# Side-chain replacements in a minibinder for a Nocardia DUF98 protein

The starting design is a helical minibinder of 63 residues, set against a DUF98 domain-containing protein from Nocardia, possibly just one domain of it.

Target: MTSVQPAEVLLRRHFQALAARPSSWKDLRVADLSAYHRSVLLTDGTVTRTVEAHALEPITVDCTAQYETARTADNAGWLDLAPDEPVIARHVNLIGAHTETRYARAESLIVPGRLPDAFATALVVEPAGIGAALQATESYRQLLYYGTTTDAICARCYRIVTNGRPAIVIREWFLR

Starting design: GPTKEDKEESKVLRKIAFELADELEKKGKPNLAEIFRDKVREHKDDPEFLFKAVRNLIKLVLQ

Computed backbone of the complex, before any changes:
């Protein structure tokens, strides 16, 4: 066990479940991250806009998979699911519109029955607007853990709580 | 309101969307299919919305 440096505590204190980080995720030192990467780990605003500020190009959300799964799926425990409650898995890349650079990727588990109607609209039209659809409801991001993987500079997991229940759990990997 | 052209285009797009949603359900995605059906019905005369819905349904069916 390594001692925690004071600068590390500045980020760690915002994450409610660091001990639950998967063993496949490696620890990281926040001092080794750029200001941009430290910022995306903490933001509860629209990630796409933050990536645009970093990349200085429009960011396209490219959905590469969307399928139905169950409460036994990896990472689904954060959703406190009923036995037969439908869960949608959604994988996206955040792509620079001009360079085709992949700046980030995300994997979400979504409980559609817990989300507002605007979110269903966003799922149908392939959204730049999922984050915006949630802003009109009583929802907040609950940061769970952070770390890195072999293919990422940093990564985080958080869940979105709306109407007092977790409705989405997201892993985001920041690649550039 | 929607033009005569919007209603005519929408009718074609809705037919395609419902057929694709039926295929999506056959592929084990019944809850996604119903989400799409509900939004297609809600936006029944909006060809821009319906085109995007059809495009995404095609991607899901081919996945």
């Amino acid at each position: 066990m390594t001692s925690v440096q004071p600068a590390e505590v500045l980020l760690r204190r915002h994450f409610q479940a660091l001990a639950a980080r998967p063993s496949s995720w490696k620890d990281l030192r926040v001092a080794d991250l750029s200001a941009y990467h430290r910022s995306v780990l903490l933001t509860d605003g629209t990630v796409t806009r933050t990536v645009e500020a970093h990349a200085l190009e429009p960011i396209t959300v490219d959905c590469t998979a969307q399928y139905e799964t169950a409460r036994t799926a990896d990472n689904a425990g954060w959703l406190d699911l009923a036995p037969d409650e439908p869960v949608i898995a959604r994988h996206v890349n955040l792509i620079g519109a001009h360079t085709e650079t992949r700046y980030a990727r995300a994997e979400s588990l979504i409980v559609p029955g817990r989300l507002p109607d605007a979110f269903a609209t966003a799922l149908v039209v392939e959204p730049a607007g999922i984050g915006a659809a949630l802003q009109a409801t009583e929802s907040y991001r609950q940061l769970l853990y952070y770390g890195t993987t072999t293919d990422a500079i940093c990564a985080r997991c958080y869940r979105i709580v709306t109407n007092g229940r977790p409705a989405i759990v997201i892993r985001e990997w920041f690649l550039r | 309101g929607p033009t005569k052209e919007d209603k005519e285009e929408s009718k074609v797009l809705r037919k395609i969307a419902f057929e694709l949603a039926d295929e999506l359900e056959k592929k084990g995605k019944p809850n996604l299919a119903e989400i799409f059906r509900d939004k297609v019905r809600e936006h029944k005369d909006d060809p821009e919305f319906l085109f995007k819905a059809v495009r995404n349904l095609i991607k899901l069916v081919l996945q």

A structure prediction model supplies every structure and outcome here, so real binding may behave differently.

The binder presents its second and third helices. Its Lys29, Asn31, Leu32, Leu60 and Gln63 meet a target strand around Gln66 and Glu68. Its Ile35, Phe36, Lys39, Phe49, Lys52 and Asn56 face a helical target surface that includes Asp117, Ala120, Thr121, Val124 and Val125. Each mutant is compared with the working design, the best one so far.

## K39R

This replacement is predicted to be severely damaging. The binder's Lys39 forms a salt bridge with the target's Asp117, hydrogen-bonds to Thr121 and lies along Ala120 and Val124. With arginine, the model finds no reliable placement for the binder. The charge is unchanged, so the broader guanidinium group may be a poor fit.

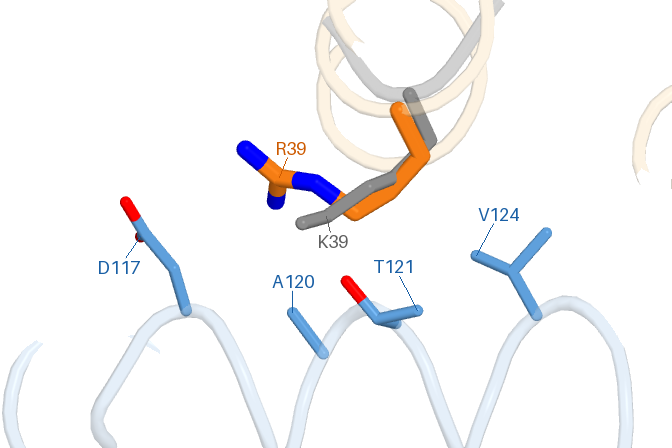
K39R beside the target's Asp117, Ala120, Thr121 and Val124, with the old side chain gray, the new one orange and target residues blue. Only one of the repeated predictions is pictured each time, with dashes for its possible hydrogen bonds; some don't hold up in repeat predictions, and the text doesn't count them.

## L60N

Heavy damage is predicted for L60N. Leu60, on the binder's third helix, rests against the target's Gln66, and the mutant has no dependable binding arrangement. A shorter, polar side chain probably covers this part of the strand less well.

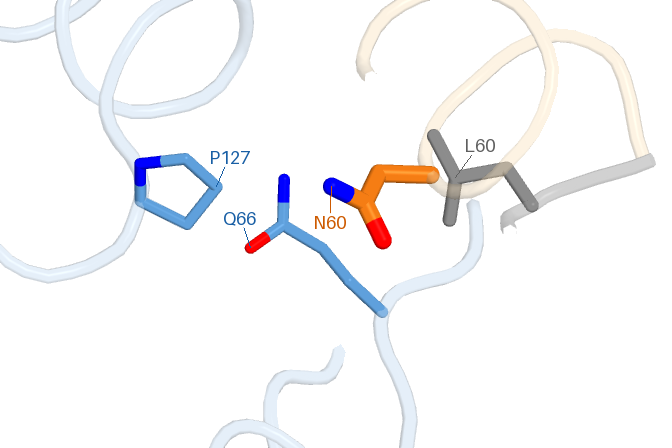
L60N with the target's Gln66 and Pro127.

## L32H + K52F

Together these are predicted to be very damaging. The binder's Leu32 touches the target's Gln66 and Ile88, while its Lys52 lies against the target's Val125. The mutant cannot be docked with confidence. Histidine's polarity or phenylalanine's bulk could be responsible, and the pair does not separate them.

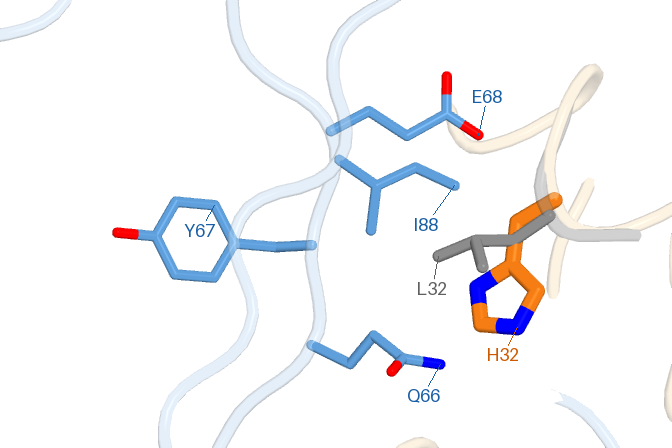
L32H overlaid on the earlier design's pose, with the target's Gln66, Tyr67, Glu68 and Ile88.

## K52L

K52L is predicted to be advantageous. Like lysine, leucine at binder position 52 contacts the target's Val125, but it plausibly suits that nonpolar neighbour better because it brings no charge. The gain comes although the binder's Lys29 and Gln63 lose their hydrogen bonds to the backbone of the target's Gln66. This mutant becomes the working design.

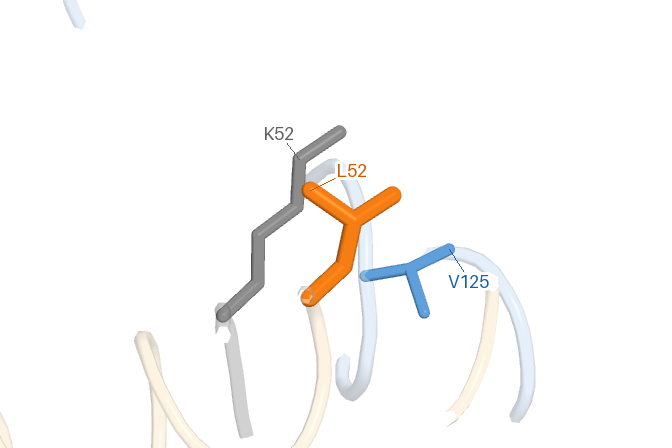
K52L next to the target's Val125.

## I35L + F36L

The prediction for this pair is strongly damaging. In the working design, the binder's Ile35 meets the target's Leu123 and its Phe36 meets the target's Val124. With both leucines, placement becomes uncertain. Both positions stay hydrophobic, which suggests that shape matters, though neither replacement can be singled out.

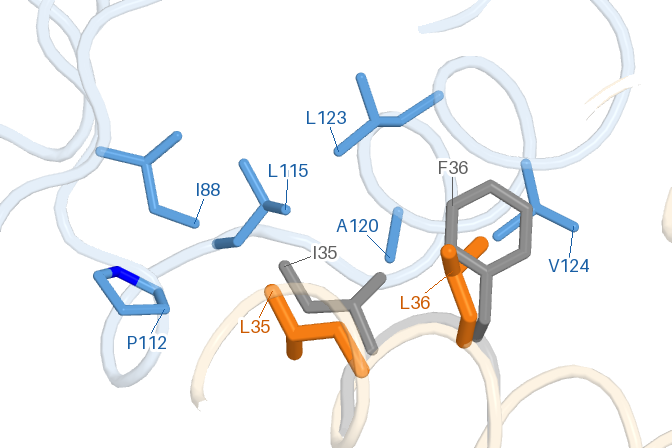
I35L + F36L superimposed on the earlier pose, among the target's Ile88, Pro112, Leu115, Ala120, Leu123 and Val124.

## E42A + A53F

This mutant is also predicted to be badly damaging. The binder's Glu42 sits near the like-charged target residue Asp117, and its Ala53 only grazes the target's Val124. No trustworthy complex emerges. Removing a repulsion should be harmless, so crowding by the new ring is the likelier cause, but it is not tested alone.

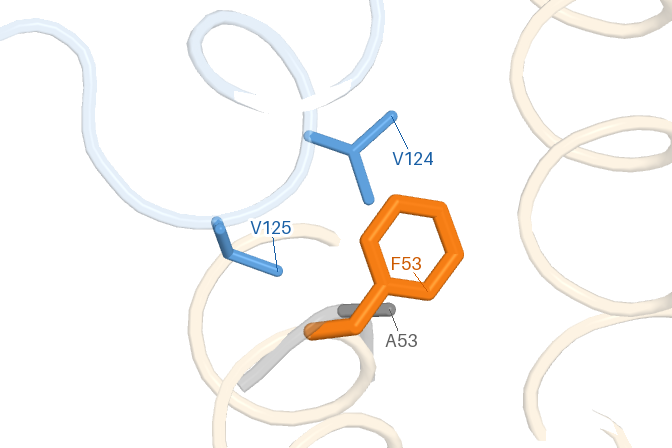
A53F laid over the earlier pose, near the target's Val124 and Val125.

## K29R

Arginine here is predicted to be highly damaging. Lys29, in a binder loop, now makes only glancing contact with the target's Gln66 and Glu68, yet replacing it leaves the binding mode unresolved. Such light contacts do not explain so large a loss.

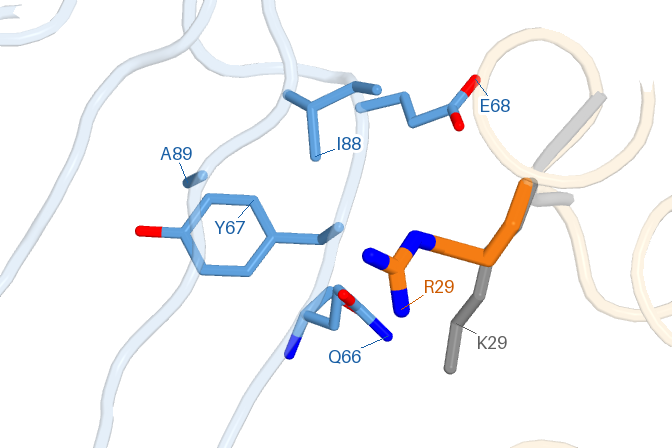
K29R placed on the earlier pose, with the target's Gln66, Tyr67, Glu68, Ile88 and Ala89.

## L50A

L50A is predicted to do severe damage. The binder's Leu50 has no persistent contact with the target, but the mutant lacks a convincing docked structure. The leucine may support the binder's own core and so hold the interface helices in position.

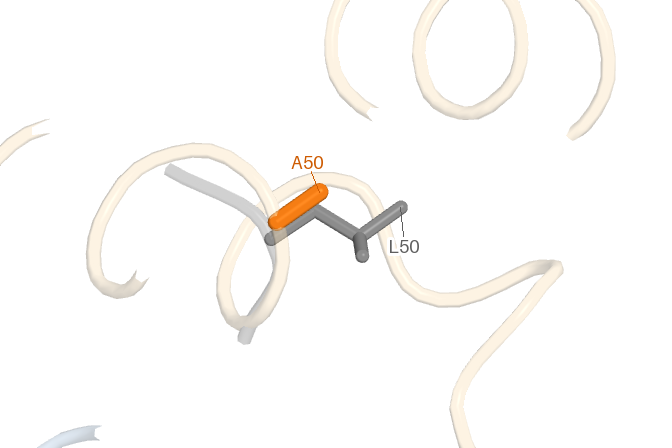
L50A on the earlier pose, with no target residue near enough to draw.

## K29N

This replacement is predicted to be advantageous. Where lysine only brushed the strand, the binder's Asn29 lies against the target's Glu68 and hydrogen-bonds to its backbone. The binder's Pro30 gains contact with target Glu68, its Ile35 with target Pro112, and its Gln63 bonds again to the backbone of target Gln66. A short amide seems to fit this strand edge better than either long, basic side chain. K29N joins the working design.

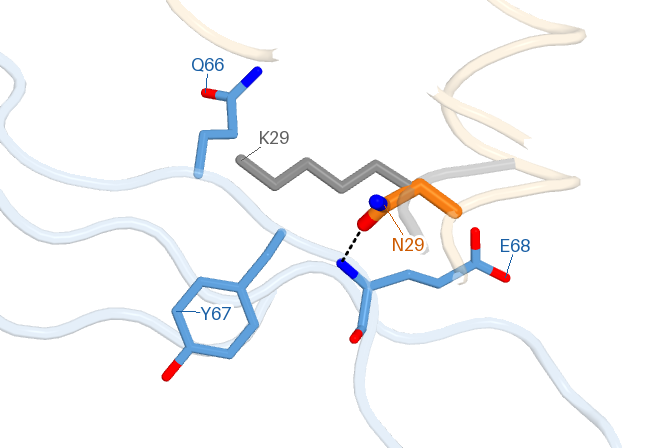
K29N alongside the target's Gln66, Tyr67 and Glu68.

## E42R

The charge reversal is predicted to be tolerated, with essentially no change. It removes the binder's Glu42 from beside the target's Asp117, but the arginine hardly reaches that aspartate. The binder's Asp38 now approaches it instead, perhaps exchanging one repulsion for another. The working design keeps Glu42.

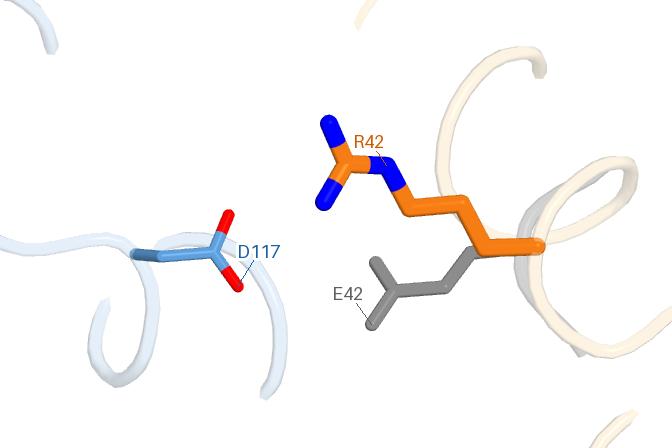
E42R near the target's Asp117.

## D6E

D6E is predicted to be tolerated and makes no appreciable difference. Position 6 is on the binder's first helix, where neither acid keeps contact with the target. It is not carried forward.

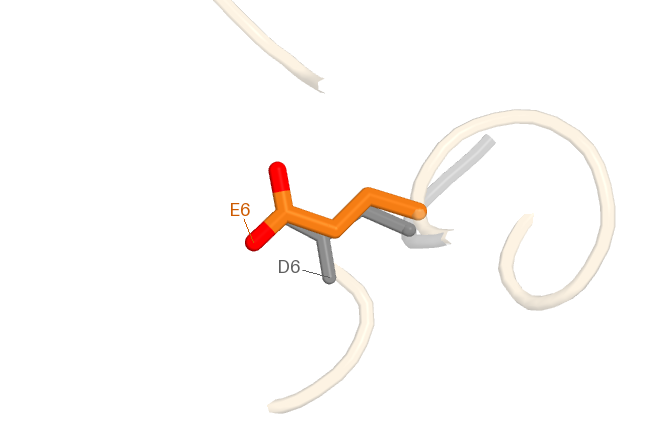
D6E, with no target residue within drawing range.

## P30Y + K39Y

The two tyrosines are predicted to be strongly damaging. The binder's Tyr30 makes a backbone hydrogen bond to the target's Glu68, which proline had rested against. Its Tyr39 still covers the target's Ala120, Thr121 and Val124 and bonds to the Asp117 backbone, but lysine's salt bridge and its hydrogen bond to Thr121 are gone. Those losses may outweigh new contacts elsewhere, although losing the rigid proline could also contribute.

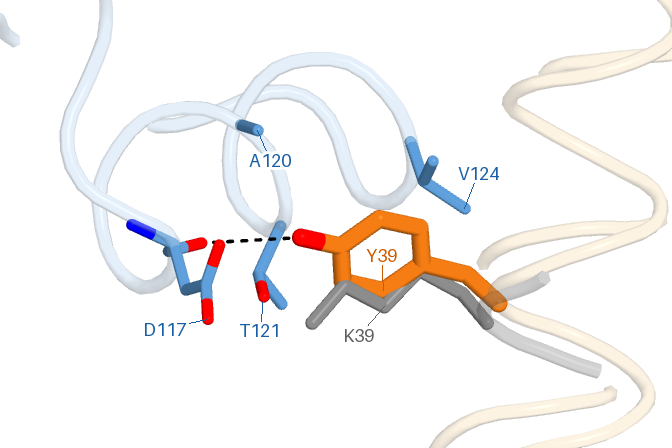
K39Y with the target's Asp117, Ala120, Thr121 and Val124.

## L32F + F36I

This pair is predicted to be advantageous. The binder's Phe32 keeps the backbone hydrogen bond to the target's Glu68 and the contact with Ile88, and reaches Leu123 in place of Gln66. Its Ile36 only skims the target's Val124, and its Phe49 leaves that valine. The binder's Asn56 now settles against the target's Val124 and Val125 and bonds to the Leu123 backbone. Moving the bulk from position 36 to 32 may let the helices seat more closely. Both replacements are kept.

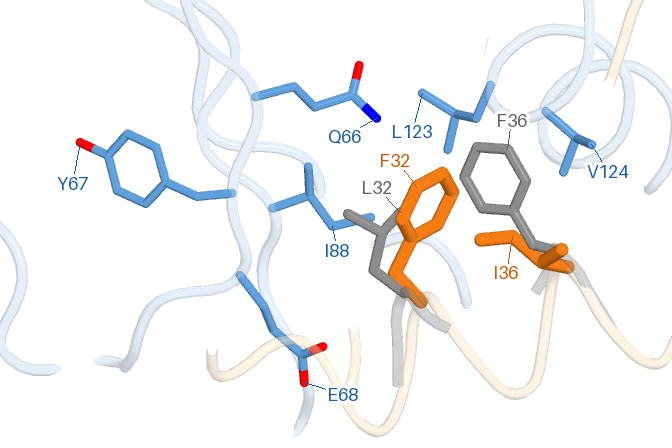
L32F + F36I with the target's Gln66, Tyr67, Glu68, Ile88, Leu123 and Val124.

## F49G + A53L

Severe damage is the prediction here. The binder's Phe49 covers the target's Thr121 and Val125, while its Ala53 lightly touches the target's Val124 and Val125. The model cannot settle on a position for the mutant. Glycine removes a nonpolar surface and tends to weaken helices, and leucine may crowd the valines; either could be the cause.

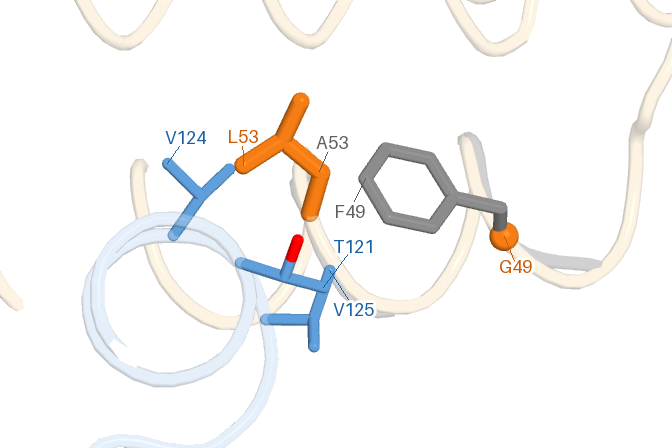
F49G + A53L overlaid on the earlier pose, facing the target's Thr121, Val124 and Val125.

## F32W + I36L

This combination is predicted to be very damaging. The binder's Trp32 retains the target's Ile88 but exchanges Leu123 for Gln66 and Tyr67, while its Leu36 presses more fully on the target's Val124. The binder's Lys59 gains a salt bridge to target Asp62, yet its Asn56 loses the bond to target Leu123 and the contact with Val124. The larger ring may shift the binder out of register.

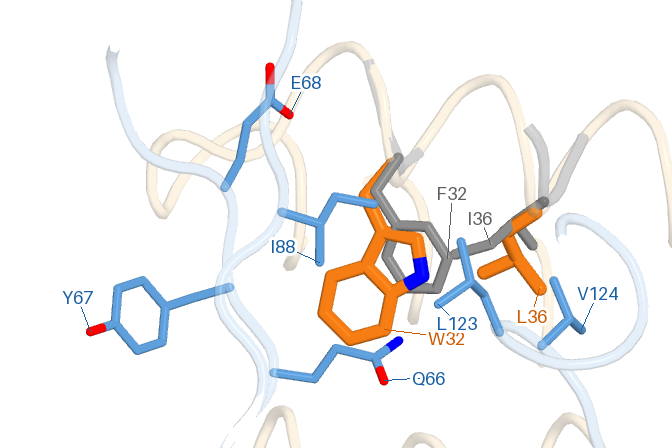
F32W + I36L with the target's Gln66, Tyr67, Glu68, Ile88, Leu123 and Val124.

## F32W + L52I

Again the predicted effect is heavily damaging. The binder's Trp32 touches the target's Gln66, Ile88, Leu123 and Val124, and its Ile52 preserves the contact with target Val125. Once more the binder's Lys59 pairs with target Asp62 while its Asn56 loses contacts along the target helix. The repeated pattern points toward tryptophan, though it never appears alone.

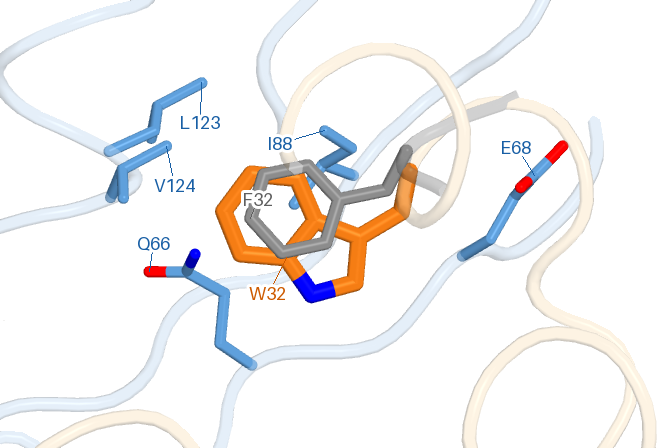
F32W with the target's Gln66, Glu68, Ile88, Leu123 and Val124.

## I35V

I35V is predicted to be tolerated, leaving the design about level. The binder's Ile35 rests on the target's Pro112, whereas the shorter valine only brushes Ala120 and Val124. The proline contact therefore seems dispensable. Ile35 stays in the working design.

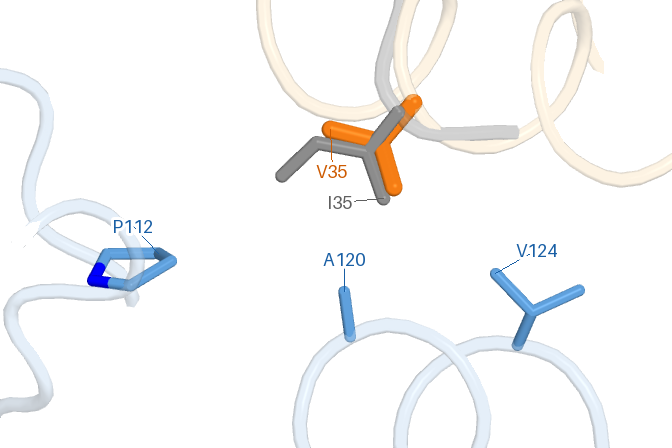
I35V near the target's Pro112, Ala120 and Val124.

## I36V + E42R

Together these replacements are predicted to be advantageous. The binder's Val36, like isoleucine, just grazes the target's Val124. Its Arg42 now turns a repulsion into a salt bridge with the target's Asp117, and its Lys39 adds a hydrogen bond to that aspartate's backbone. E42R alone was neutral in an earlier design, so the smaller residue 36 or the intervening changes may help arginine reach. Both are kept.

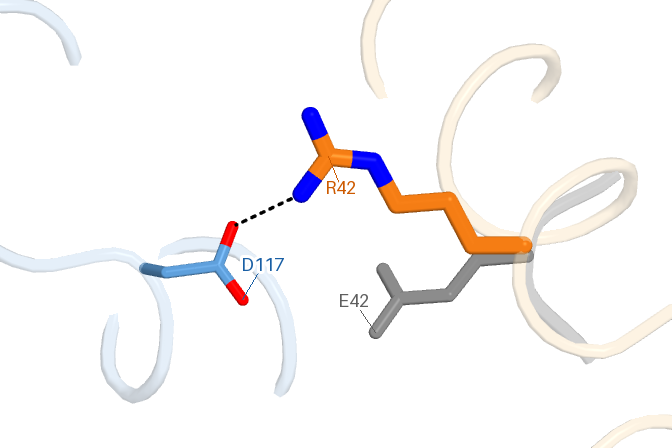
E42R beside the target's Asp117.

## The resulting design and what the target favors

This last mutant is the best overall. It carries K29N + L32F + F36V + E42R + K52L relative to the start, is predicted to be far better, and has a confidently modelled interface.

Final design: GPTKEDKEESKVLRKIAFELADELEKKGNPNFAEIVRDKVRRHKDDPEFLFLAVRNLIKLVLQ

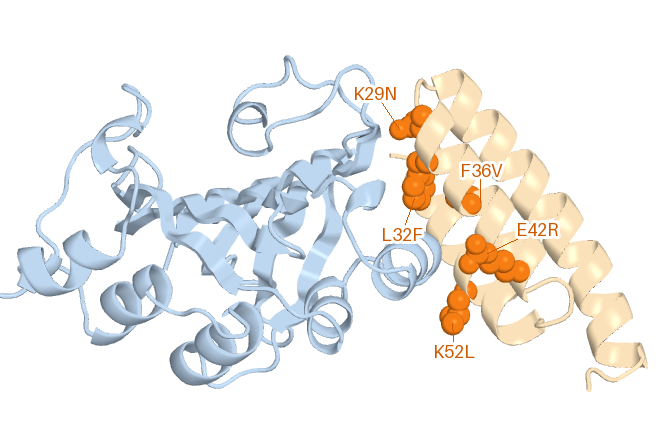
The whole final complex, with the target pale blue, the binder pale orange and side chains that differ from the start as orange spheres.

Along the target strand, the predictions favor short amides at binder positions 29 and 31 to hydrogen-bond with the target's Glu68, and leucine at 60 against its Gln66. Phenylalanine at binder position 32 spans the target's Ile88 and Leu123, paired with a small branched residue at 36, while isoleucine or valine serves at 35.

Along the target helix, they favor the binder's Lys39 and, in this setting, Arg42 opposite the target's Asp117. The binder's Phe49 and Leu52 give nonpolar cover to the target's Val125, and its Asn56 bonds to the target backbone nearby.

The predictions argue against arginine at binder positions 29 and 39, asparagine at 60, and trimming Leu50 to alanine despite its lack of target contact. Tryptophan at 32 and larger residues at 53 also look unfavorable, though that evidence comes only from paired replacements.